Interviewer: What chemical problem does this site pose?

Designer: The target, the PRC barrel domain of ribosome maturation factor RimM from Listeria monocytogenes serotype 4b, presents a strand's exposed backbone amid charged and hydrophobic side chains. A binder has to cover the greasy patches without leaving polar groups buried and unpartnered. Every structure and binding effect here is computed, not measured.

Interviewer: The target sequence is ENEFYFHEIIGCIVVTTDGEELGEITEILTPGANDVWVVKGSDKKEKLIPYIADVVKEININDKKITIEVMEGL

The starting nanobody, numbered sequentially along its chain, is QVQLQESGGGLVQPGGSLRLSCSASGSIVSFSILGWYRQALGKQRELVANIDSGGGINYIDSVKGRFTISRDNAKNMVYLQMNSLKPEDTAVYFCNAERRIPGSPYIFDLYWGQGTQVTVSS

Backbone model:
Amino acid sequence: ENEFYFHEIIGCIVVTTDGEELGEITEILTPGANDVWVVKGSDKKEKLIPYIADVVKEININDKKITIEVMEGL
Amino acid sequence: QVQLQESGGGLVQPGGSLRLSCSASGSIVSFSILGWYRQALGKQRELVANIDSGGGINYIDSVKGRFTISRDNAKNMVYLQMNSLKPEDTAVYFCNAERRIPGSPYIFDLYWGQGTQVTVSS
């Protein structure tokens, strides 16, 4: 089962597959078919990251670490 | 760099109307999504309505037919006309904007206003 409670996701640190740390998940929004995560960086700027398989590659709740892949559009 | 400021909130009787405005400090045509969220006391922030750059509009079911989102690109304004207001519409309403990060098809810069309180009570 791959369900996670919001409290398990909030606080996780998001890193890219290339090793870049994007920031901490501070809020989860549910505007449609998938959850989107609000990630606040060290510069205090916020980004939205969709919880979809093309983007989210690993969720490690015990380490509070989530790995994402950023791809350029075609 | 982008600042959003809401106005138009207040106290209104059930069945009444309010019009929320959101002023952007810069051009709104560059955003992929402009919209409104709301947060009732003790609850998570929830989508109310949004409008995309192509003019596509989405509303949550509980406001459909009562609320109308619109934008004025020349004035850099986003509006939410709220009619037939109900006590369950009571919340802080936030303007939001999302801009796709160049080079990424999935990740967006996110901007919020500070919020405006809407209270529907007799």
């Amino acid at each position: 089962e791959n369900e996670f409670y919001f409290h398990e996701i909030i606080g996780c640190i998001v890193v890219t597959t290339d090793g870049e740390e994007l920031g901490e998940i501070t809020e989860i929004l549910t505007p449609g078919a998938n959850d989107v995560w609000v990630v606040k960086g060290s510069d205090k700027k916020e980004k939205l990251i969709p919880y979809i398989a093309d983007v989210v590659k690993e969720i490690n709740i015990n380490d509070k670490k989530i790995t994402i892949e950023v791809m350029e559009g075609l | 760099q982008v600042q959003l400021q809401e106005s138009g909130g207040g106290l209104v009787q059930p069945g009444g109307s309010l019009r929320l405005s959101c002023s952007a400090s810069g051009s709104i045509v560059s955003f992929s999504i402009l919209g409104w969220y709301r947060q009732a006391l003790g609850k998570q922030r929830e989508l109310v309505a949004n409008i995309d750059s192509g003019g596509g509009i989405n509303y949550i079911d509980s406001v459909k037919g009562r609320f109308t989102i619109s934008r004025d690109n020349a004035k850099n304004m986003v509006y939410l006309q709220m009619n037939s207001l109900k006590p369950e519409d009571t919340a802080v309403y936030f303007c939001n904007a999302e801009r796709r990060i160049p080079g990424s098809p999935y990740i967006f810069d996110l901007y919020w206003g500070q919020g405006t309180q809407v209270t529907v009570s007799s």

How do they meet?

Designer: The binder's CDR3 loop runs along the target's Glu46, Lys47 and Leu48, while its framework covers the target's Phe6, Glu27, Leu29 and Pro31.

Interviewer: Our edits are all to the binder, with this design as the current lead. What does aspartate 109 to asparagine do?

Designer: It is expected to hurt badly. Asp109 forms a salt bridge with the target's Lys47, and the neutral mutant has no reliable docked structure. The charge may help hold this version of the loop in place.

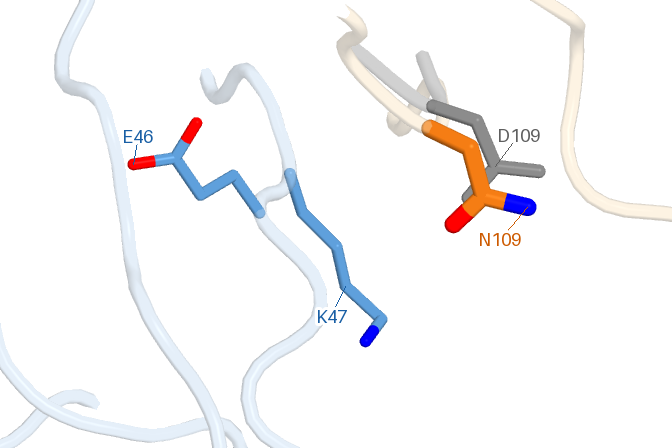
Aspartate 109 to asparagine near target Glu46 and Lys47, with the old side chain gray, the new one orange and target residues blue. Here and below, any dashes link polar atoms that lie close in one sampled model; the text counts only contacts that most of the models share.

Interviewer: What about serine 104 to asparagine, isoleucine 107 to tyrosine and leucine 110 to proline together?

Designer: That mutant comes out far behind in the prediction, its placement uncertain. Ser104 grazes the target's Val70 and Met71, Ile107 rests against its Lys47 and Val70, and Leu110 makes a backbone hydrogen bond to its Glu46. Proline cannot donate such a bond, but no single edit can be blamed.

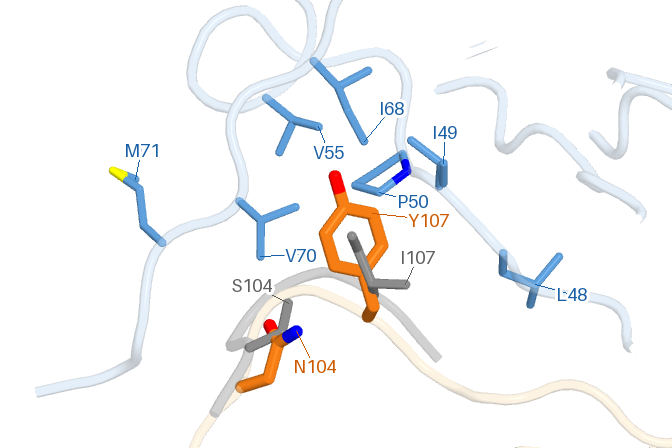
Isoleucine 107 to tyrosine and serine 104 to asparagine, overlaid on the earlier pose near target Ile49, Val70 and Met71.

Interviewer: And phenylalanine 108 to isoleucine?

Designer: It is predicted to destabilize the complex severely. Phe108 lies against the target's Leu48 and pairs with it backbone to backbone. Isoleucine could in principle do both, so the contacts don't explain why no dependable binding mode emerges.

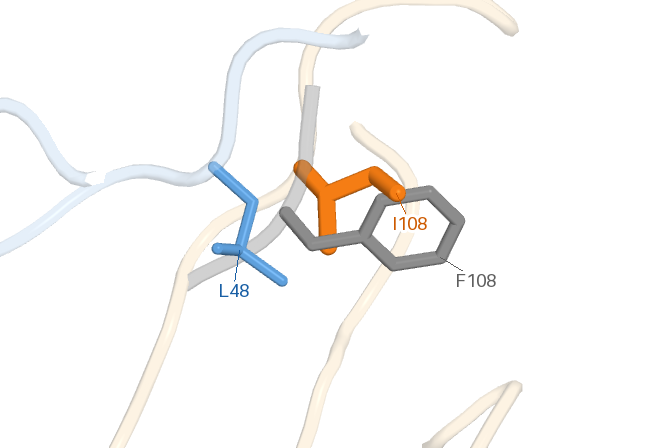
Phenylalanine 108 to isoleucine beside target Leu48.

Interviewer: How does leucine 110 to tyrosine fare?

Designer: Far behind in the prediction. Leu110 nestles among the target's Val38, Glu46 and Leu48, whereas the tyrosine mutant cannot be placed with confidence. A rigid ring may be too large there.

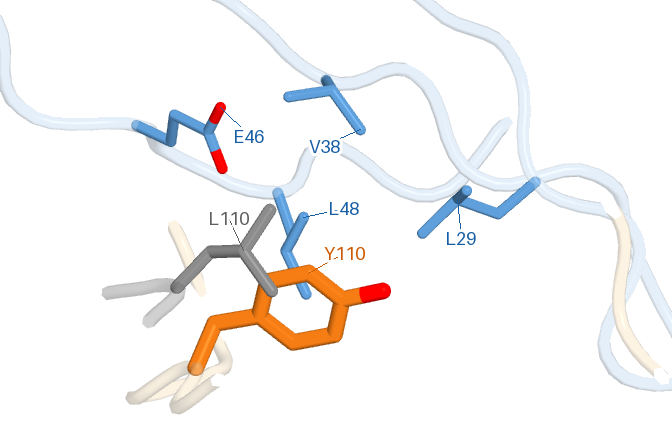
Leucine 110 to tyrosine among target Leu29, Val38, Glu46 and Leu48.

Interviewer: What about asparagine 58 to lysine, in CDR2?

Designer: The prediction is essentially unchanged. Asn58 only brushes the target's Pro31, and lysine reaches its backbone with a hydrogen bond. Perhaps that merely replaces a bond to water. The edit is not kept.

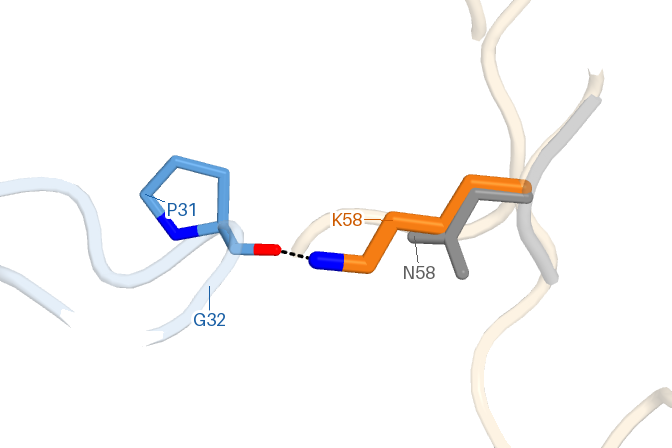
Asparagine 58 to lysine near target Pro31 and Gly32.

Interviewer: Leucine 110 to tryptophan?

Designer: Expected to hurt greatly. Leucine's fit against the target's Val38 and Leu48 gives way to an uncertain arrangement, again suggesting limited room beside the paired backbones.

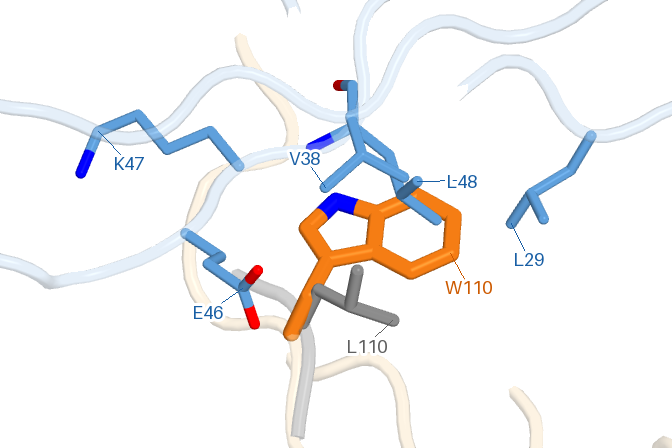
Leucine 110 to tryptophan, overlaid on the earlier pose near target Val38, Glu46 and Leu48.

Interviewer: What happens with isoleucine 107 to threonine?

Designer: The mutant falls well behind in the prediction and has no trustworthy pose. Ile107 touches the target's Lys47 and Val70. Threonine keeps the branching but is shorter and more polar, probably a poor match for lysine's hydrocarbon stem and a valine.

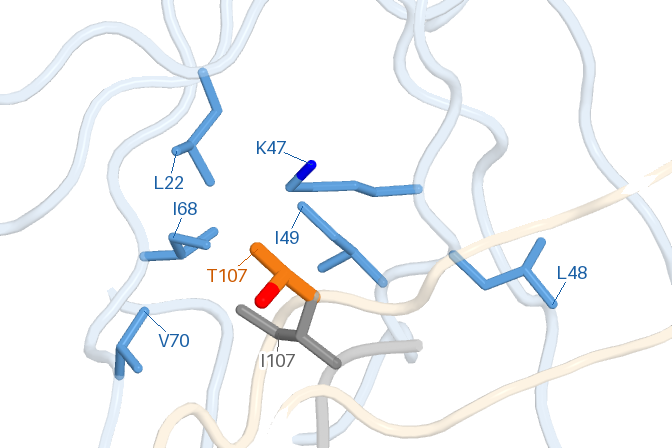
Isoleucine 107 to threonine, overlaid on the earlier pose near target Lys47, Ile49 and Val70.

Interviewer: And phenylalanine 108 to arginine?

Designer: This is predicted to stabilize the complex, and the mutant becomes the current lead. The backbone bond to the target's Leu48 survives, although the ring's contact with it goes, as does Ile107's with the target's Val70. Arginine may suit a solvent-exposed spot on an acidic target, but no new contact accounts for the gain.

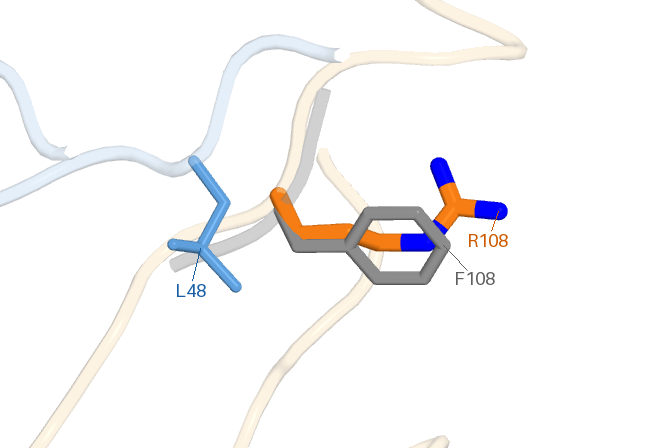
Phenylalanine 108 to arginine beside target Leu48.

Interviewer: From there, what about proline 105 to lysine, tyrosine 106 to lysine and arginine 108 to threonine?

Designer: Together they are expected to hurt severely, leaving the docking unresolved. In the current lead, Pro105 meets the target's Met71, Tyr106 covers its Pro50, Ile52, Asp54 and Val55, and Arg108 pairs with its Leu48. Lysines seem ill suited to that largely hydrophobic surface, though the edits cannot be separated.

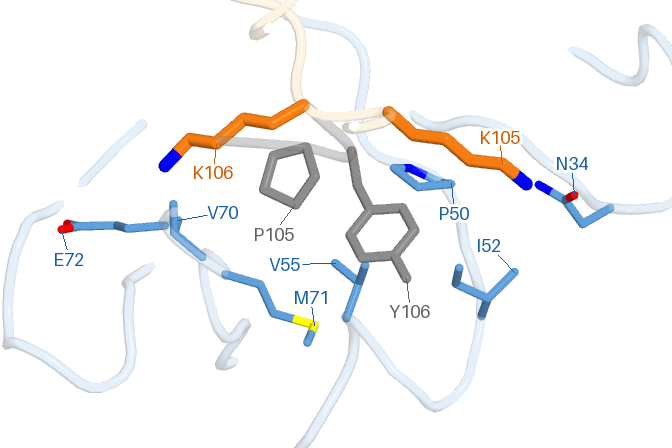
Tyrosine 106 to lysine and proline 105 to lysine, overlaid on the earlier pose near target Pro50, Ile52, Val55 and Met71.

Interviewer: Tyrosine 106 to isoleucine, on its own?

Designer: It comes out far behind in the prediction. Isoleucine still touches the target's Pro50 and Val55 but loses Ile52 and Asp54. Neighboring Ile107 also trades the target's Ile49 for Val70. Hydrophobicity alone seems insufficient, as the patch probably needs tyrosine's reach.

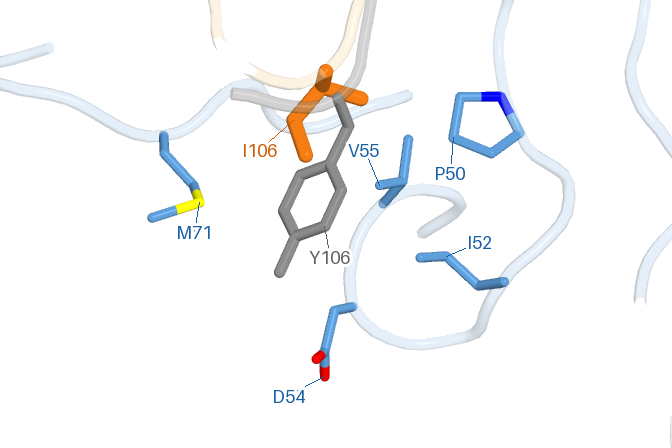
Tyrosine 106 to isoleucine among target Pro50, Ile52, Asp54 and Val55.

Interviewer: How about isoleucine 101 to tryptophan?

Designer: It comes out level in the prediction and is not carried forward. Tryptophan keeps the contact with the target's Lys47 and adds Val70, whose backbone gains a hydrogen bond from the binder's Ser104. However, Asp109 loses its salt bridge and Tyr106 leaves the target's Ile52, so gains and losses may cancel.

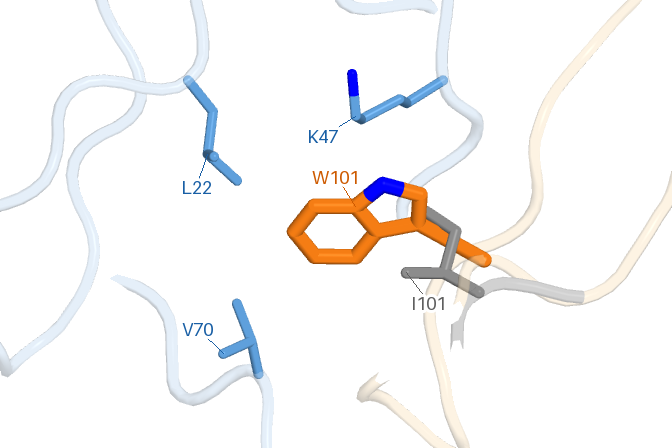
Isoleucine 101 to tryptophan near target Leu22, Lys47 and Val70.

Interviewer: Arginine 108 to leucine?

Designer: That is predicted to destabilize the complex greatly. Arg108 bonds to the target's Leu48 through its backbone, yet with leucine no convincing pose remains. Both leucine and isoleucine fare much worse here than phenylalanine or arginine, for reasons the contacts don't reveal.

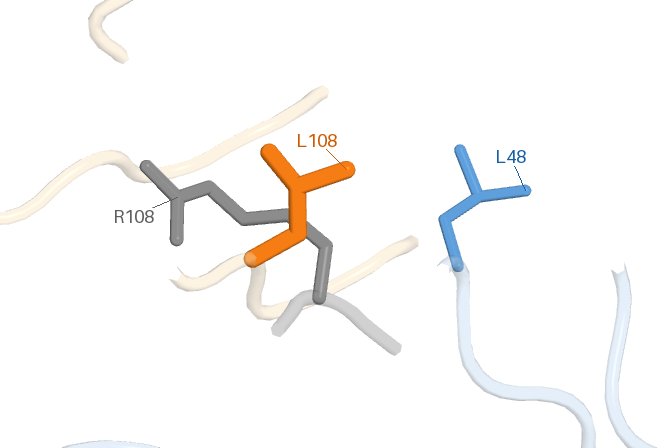
Arginine 108 to leucine beside target Leu48.

Interviewer: What does serine 104 to glycine do?

Designer: It is expected to hurt a great deal. Ser104 only skims the target's Val70, so lost contact hardly explains the mutant's uncertain placement. Glycine may make the loop too flexible.

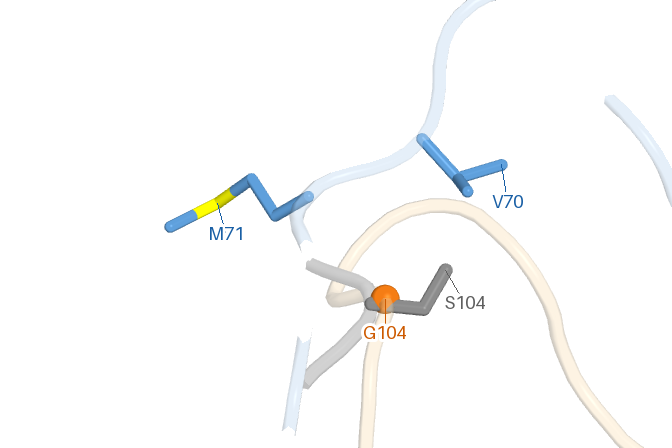
Serine 104 to glycine near target Val70 and Met71.

Interviewer: And leucine 110 to phenylalanine?

Designer: The prediction puts it far behind. The backbone bond to the target's Glu46 and the contact with Leu48 persist, but the side chain leaves Val38, Glu46 and Lys47 for Leu29. The ring apparently cannot sit where leucine does.

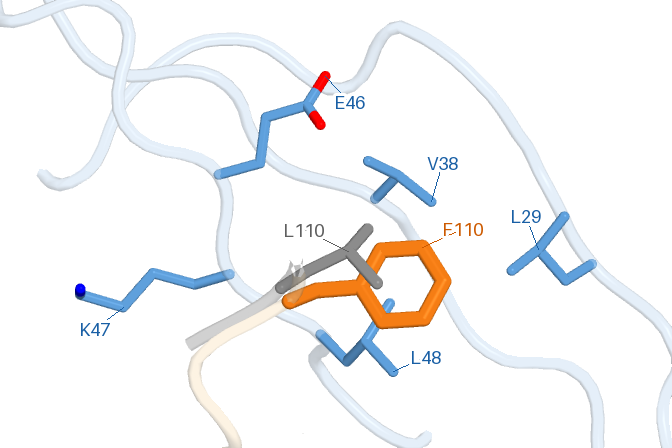
Leucine 110 to phenylalanine among target Leu29, Val38, Glu46 and Leu48.

Interviewer: Leucine 110 to isoleucine?

Designer: It is expected neither to help nor to hurt, so the current lead stands. Isoleucine gives up the target's Val38 but keeps Glu46, Lys47 and Leu48, along with the backbone bond. Touching Val38 therefore looks optional.

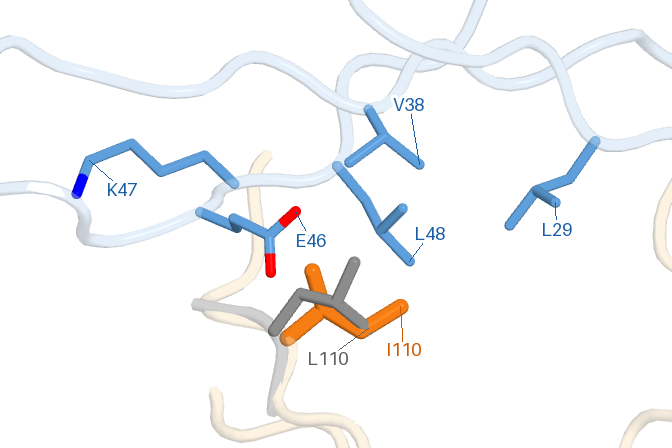
Leucine 110 to isoleucine near target Val38, Glu46, Lys47 and Leu48.

Interviewer: What about aspartate 109 to glutamate?

Designer: This mutant comes out behind in the prediction. The charge is the same, but the salt bridge to the target's Lys47 is gone and glutamate merely brushes Glu46. The extra methylene may misplace the carboxylate, leaving it near another acid.

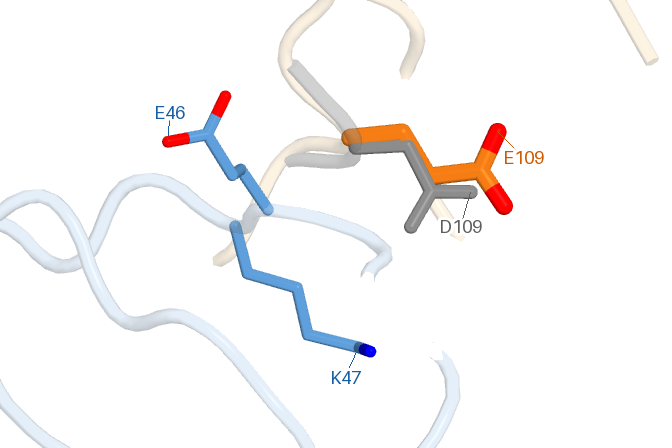
Aspartate 109 to glutamate near target Glu46 and Lys47.

Interviewer: And leucine 110 to valine?

Designer: It is expected to help, and this mutant is now the current lead. Like isoleucine, valine lets go of the target's Val38 while holding Glu46, Lys47 and Leu48. The binder's Ile107 regains the target's Val70, Ser104 hydrogen-bonds to that residue's backbone, and Arg45 leans on the target's Glu27. A compact, strand-favoring side chain may let the loop settle closer.

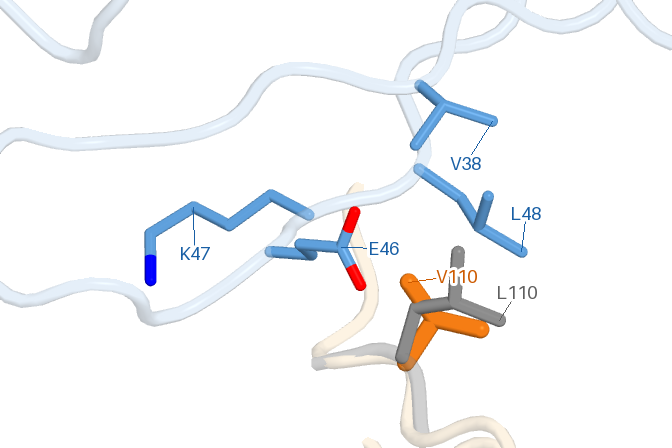
Leucine 110 to valine near target Val38, Glu46, Lys47 and Leu48.

Interviewer: What follows from glutamate 98 to leucine, proline 105 to lysine and valine 110 to alanine?

Designer: The combination is predicted to destabilize the complex sharply, with no credible docking. Glu98 and Val110 both contact the target's Leu48, and Pro105 lightly touches its Val70 and Met71. Alanine could leave a gap and losing proline could loosen the loop, but neither effect is isolated.

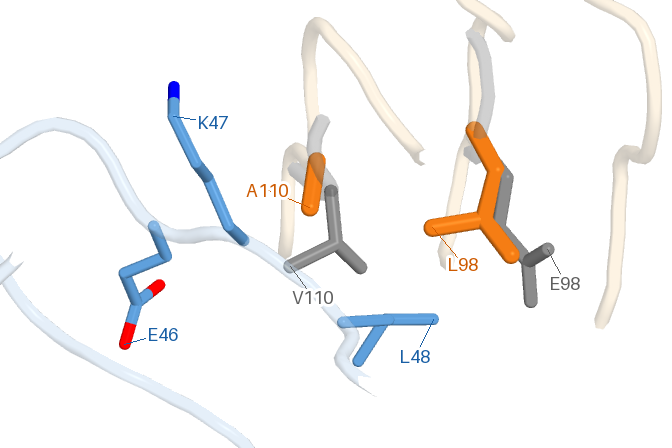
Valine 110 to alanine and glutamate 98 to leucine, overlaid on the earlier pose near target Glu46, Lys47 and Leu48.

Interviewer: And glycine 56 to serine, serine 104 to asparagine and aspartate 109 to asparagine?

Designer: This mutant comes out ahead in the prediction and becomes the current lead. Position 104 leaves the target's Val70 to rest on Met71 and hydrogen-bond to the backbone of Glu72. The binder's Tyr106 and Ile107 also gain Met71, and Ile101 reaches the target's Gly73. Position 56 in CDR2 has no lasting target contact either way, and Asn109 gives up the salt bridge. That same edit is expected to hurt badly in the starting design, so context seems to matter. The new contacts may compensate, but no edit can take the credit alone.

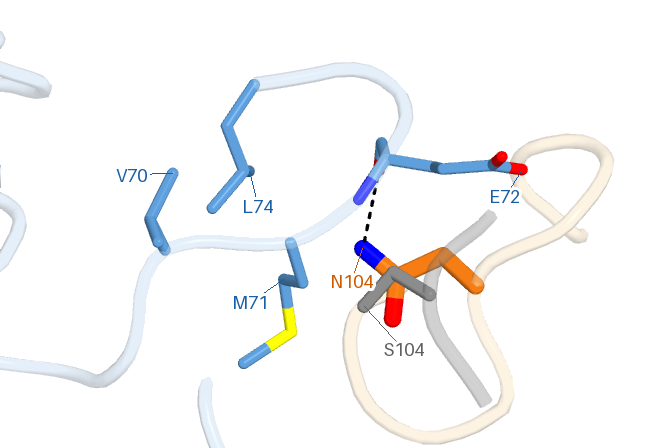
Serine 104 to asparagine near target Val70, Met71, Glu72 and Leu74.

Interviewer: Which design is best overall?

Designer: That one, which carries Ser56, Asn104, Arg108, Asn109 and Val110. It comes out far ahead of the start in the prediction, with a confidently modelled interface.

Its sequence is QVQLQESGGGLVQPGGSLRLSCSASGSIVSFSILGWYRQALGKQRELVANIDSGGSINYIDSVKGRFTISRDNAKNMVYLQMNSLKPEDTAVYFCNAERRIPGNPYIRNVYWGQGTQVTVSS

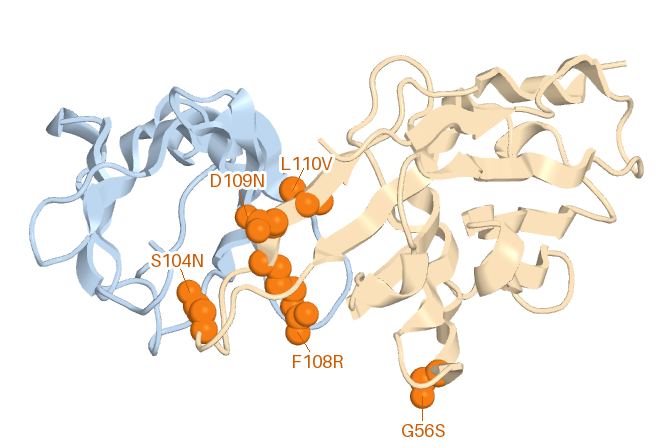
The whole final complex, with the target pale blue, the binder pale orange and side chains that differ from the start as orange spheres.

Interviewer: So what does this target want from a binder?

Designer: The predictions favor backbone pairing from binder positions 108 and 110 to the target's Leu48 and Glu46. They prefer arginine at 108 and a compact branched side chain at 110, ideally valine. They favor tyrosine at 106, spanning the target's Pro50, Ile52 and Val55 and hydrogen-bonding to Asp54, and hydrophobic isoleucine at 107, against the target's Lys47, Ile49, Met71 and Leu74.

At 104, a small polar side chain able to reach the target's backbone appears suitable. Position 109 can be aspartate or, alongside Ser56 and Asn104, asparagine. The binder's framework residues Tyr37, Gln44, Arg45, Leu47 and Trp112 complete the modelled interface, though no edit probes them.

The predictions argue against aromatic rings at 110, leucine or isoleucine at 108, isoleucine at 106, threonine at 107, glycine at 104 and glutamate at 109.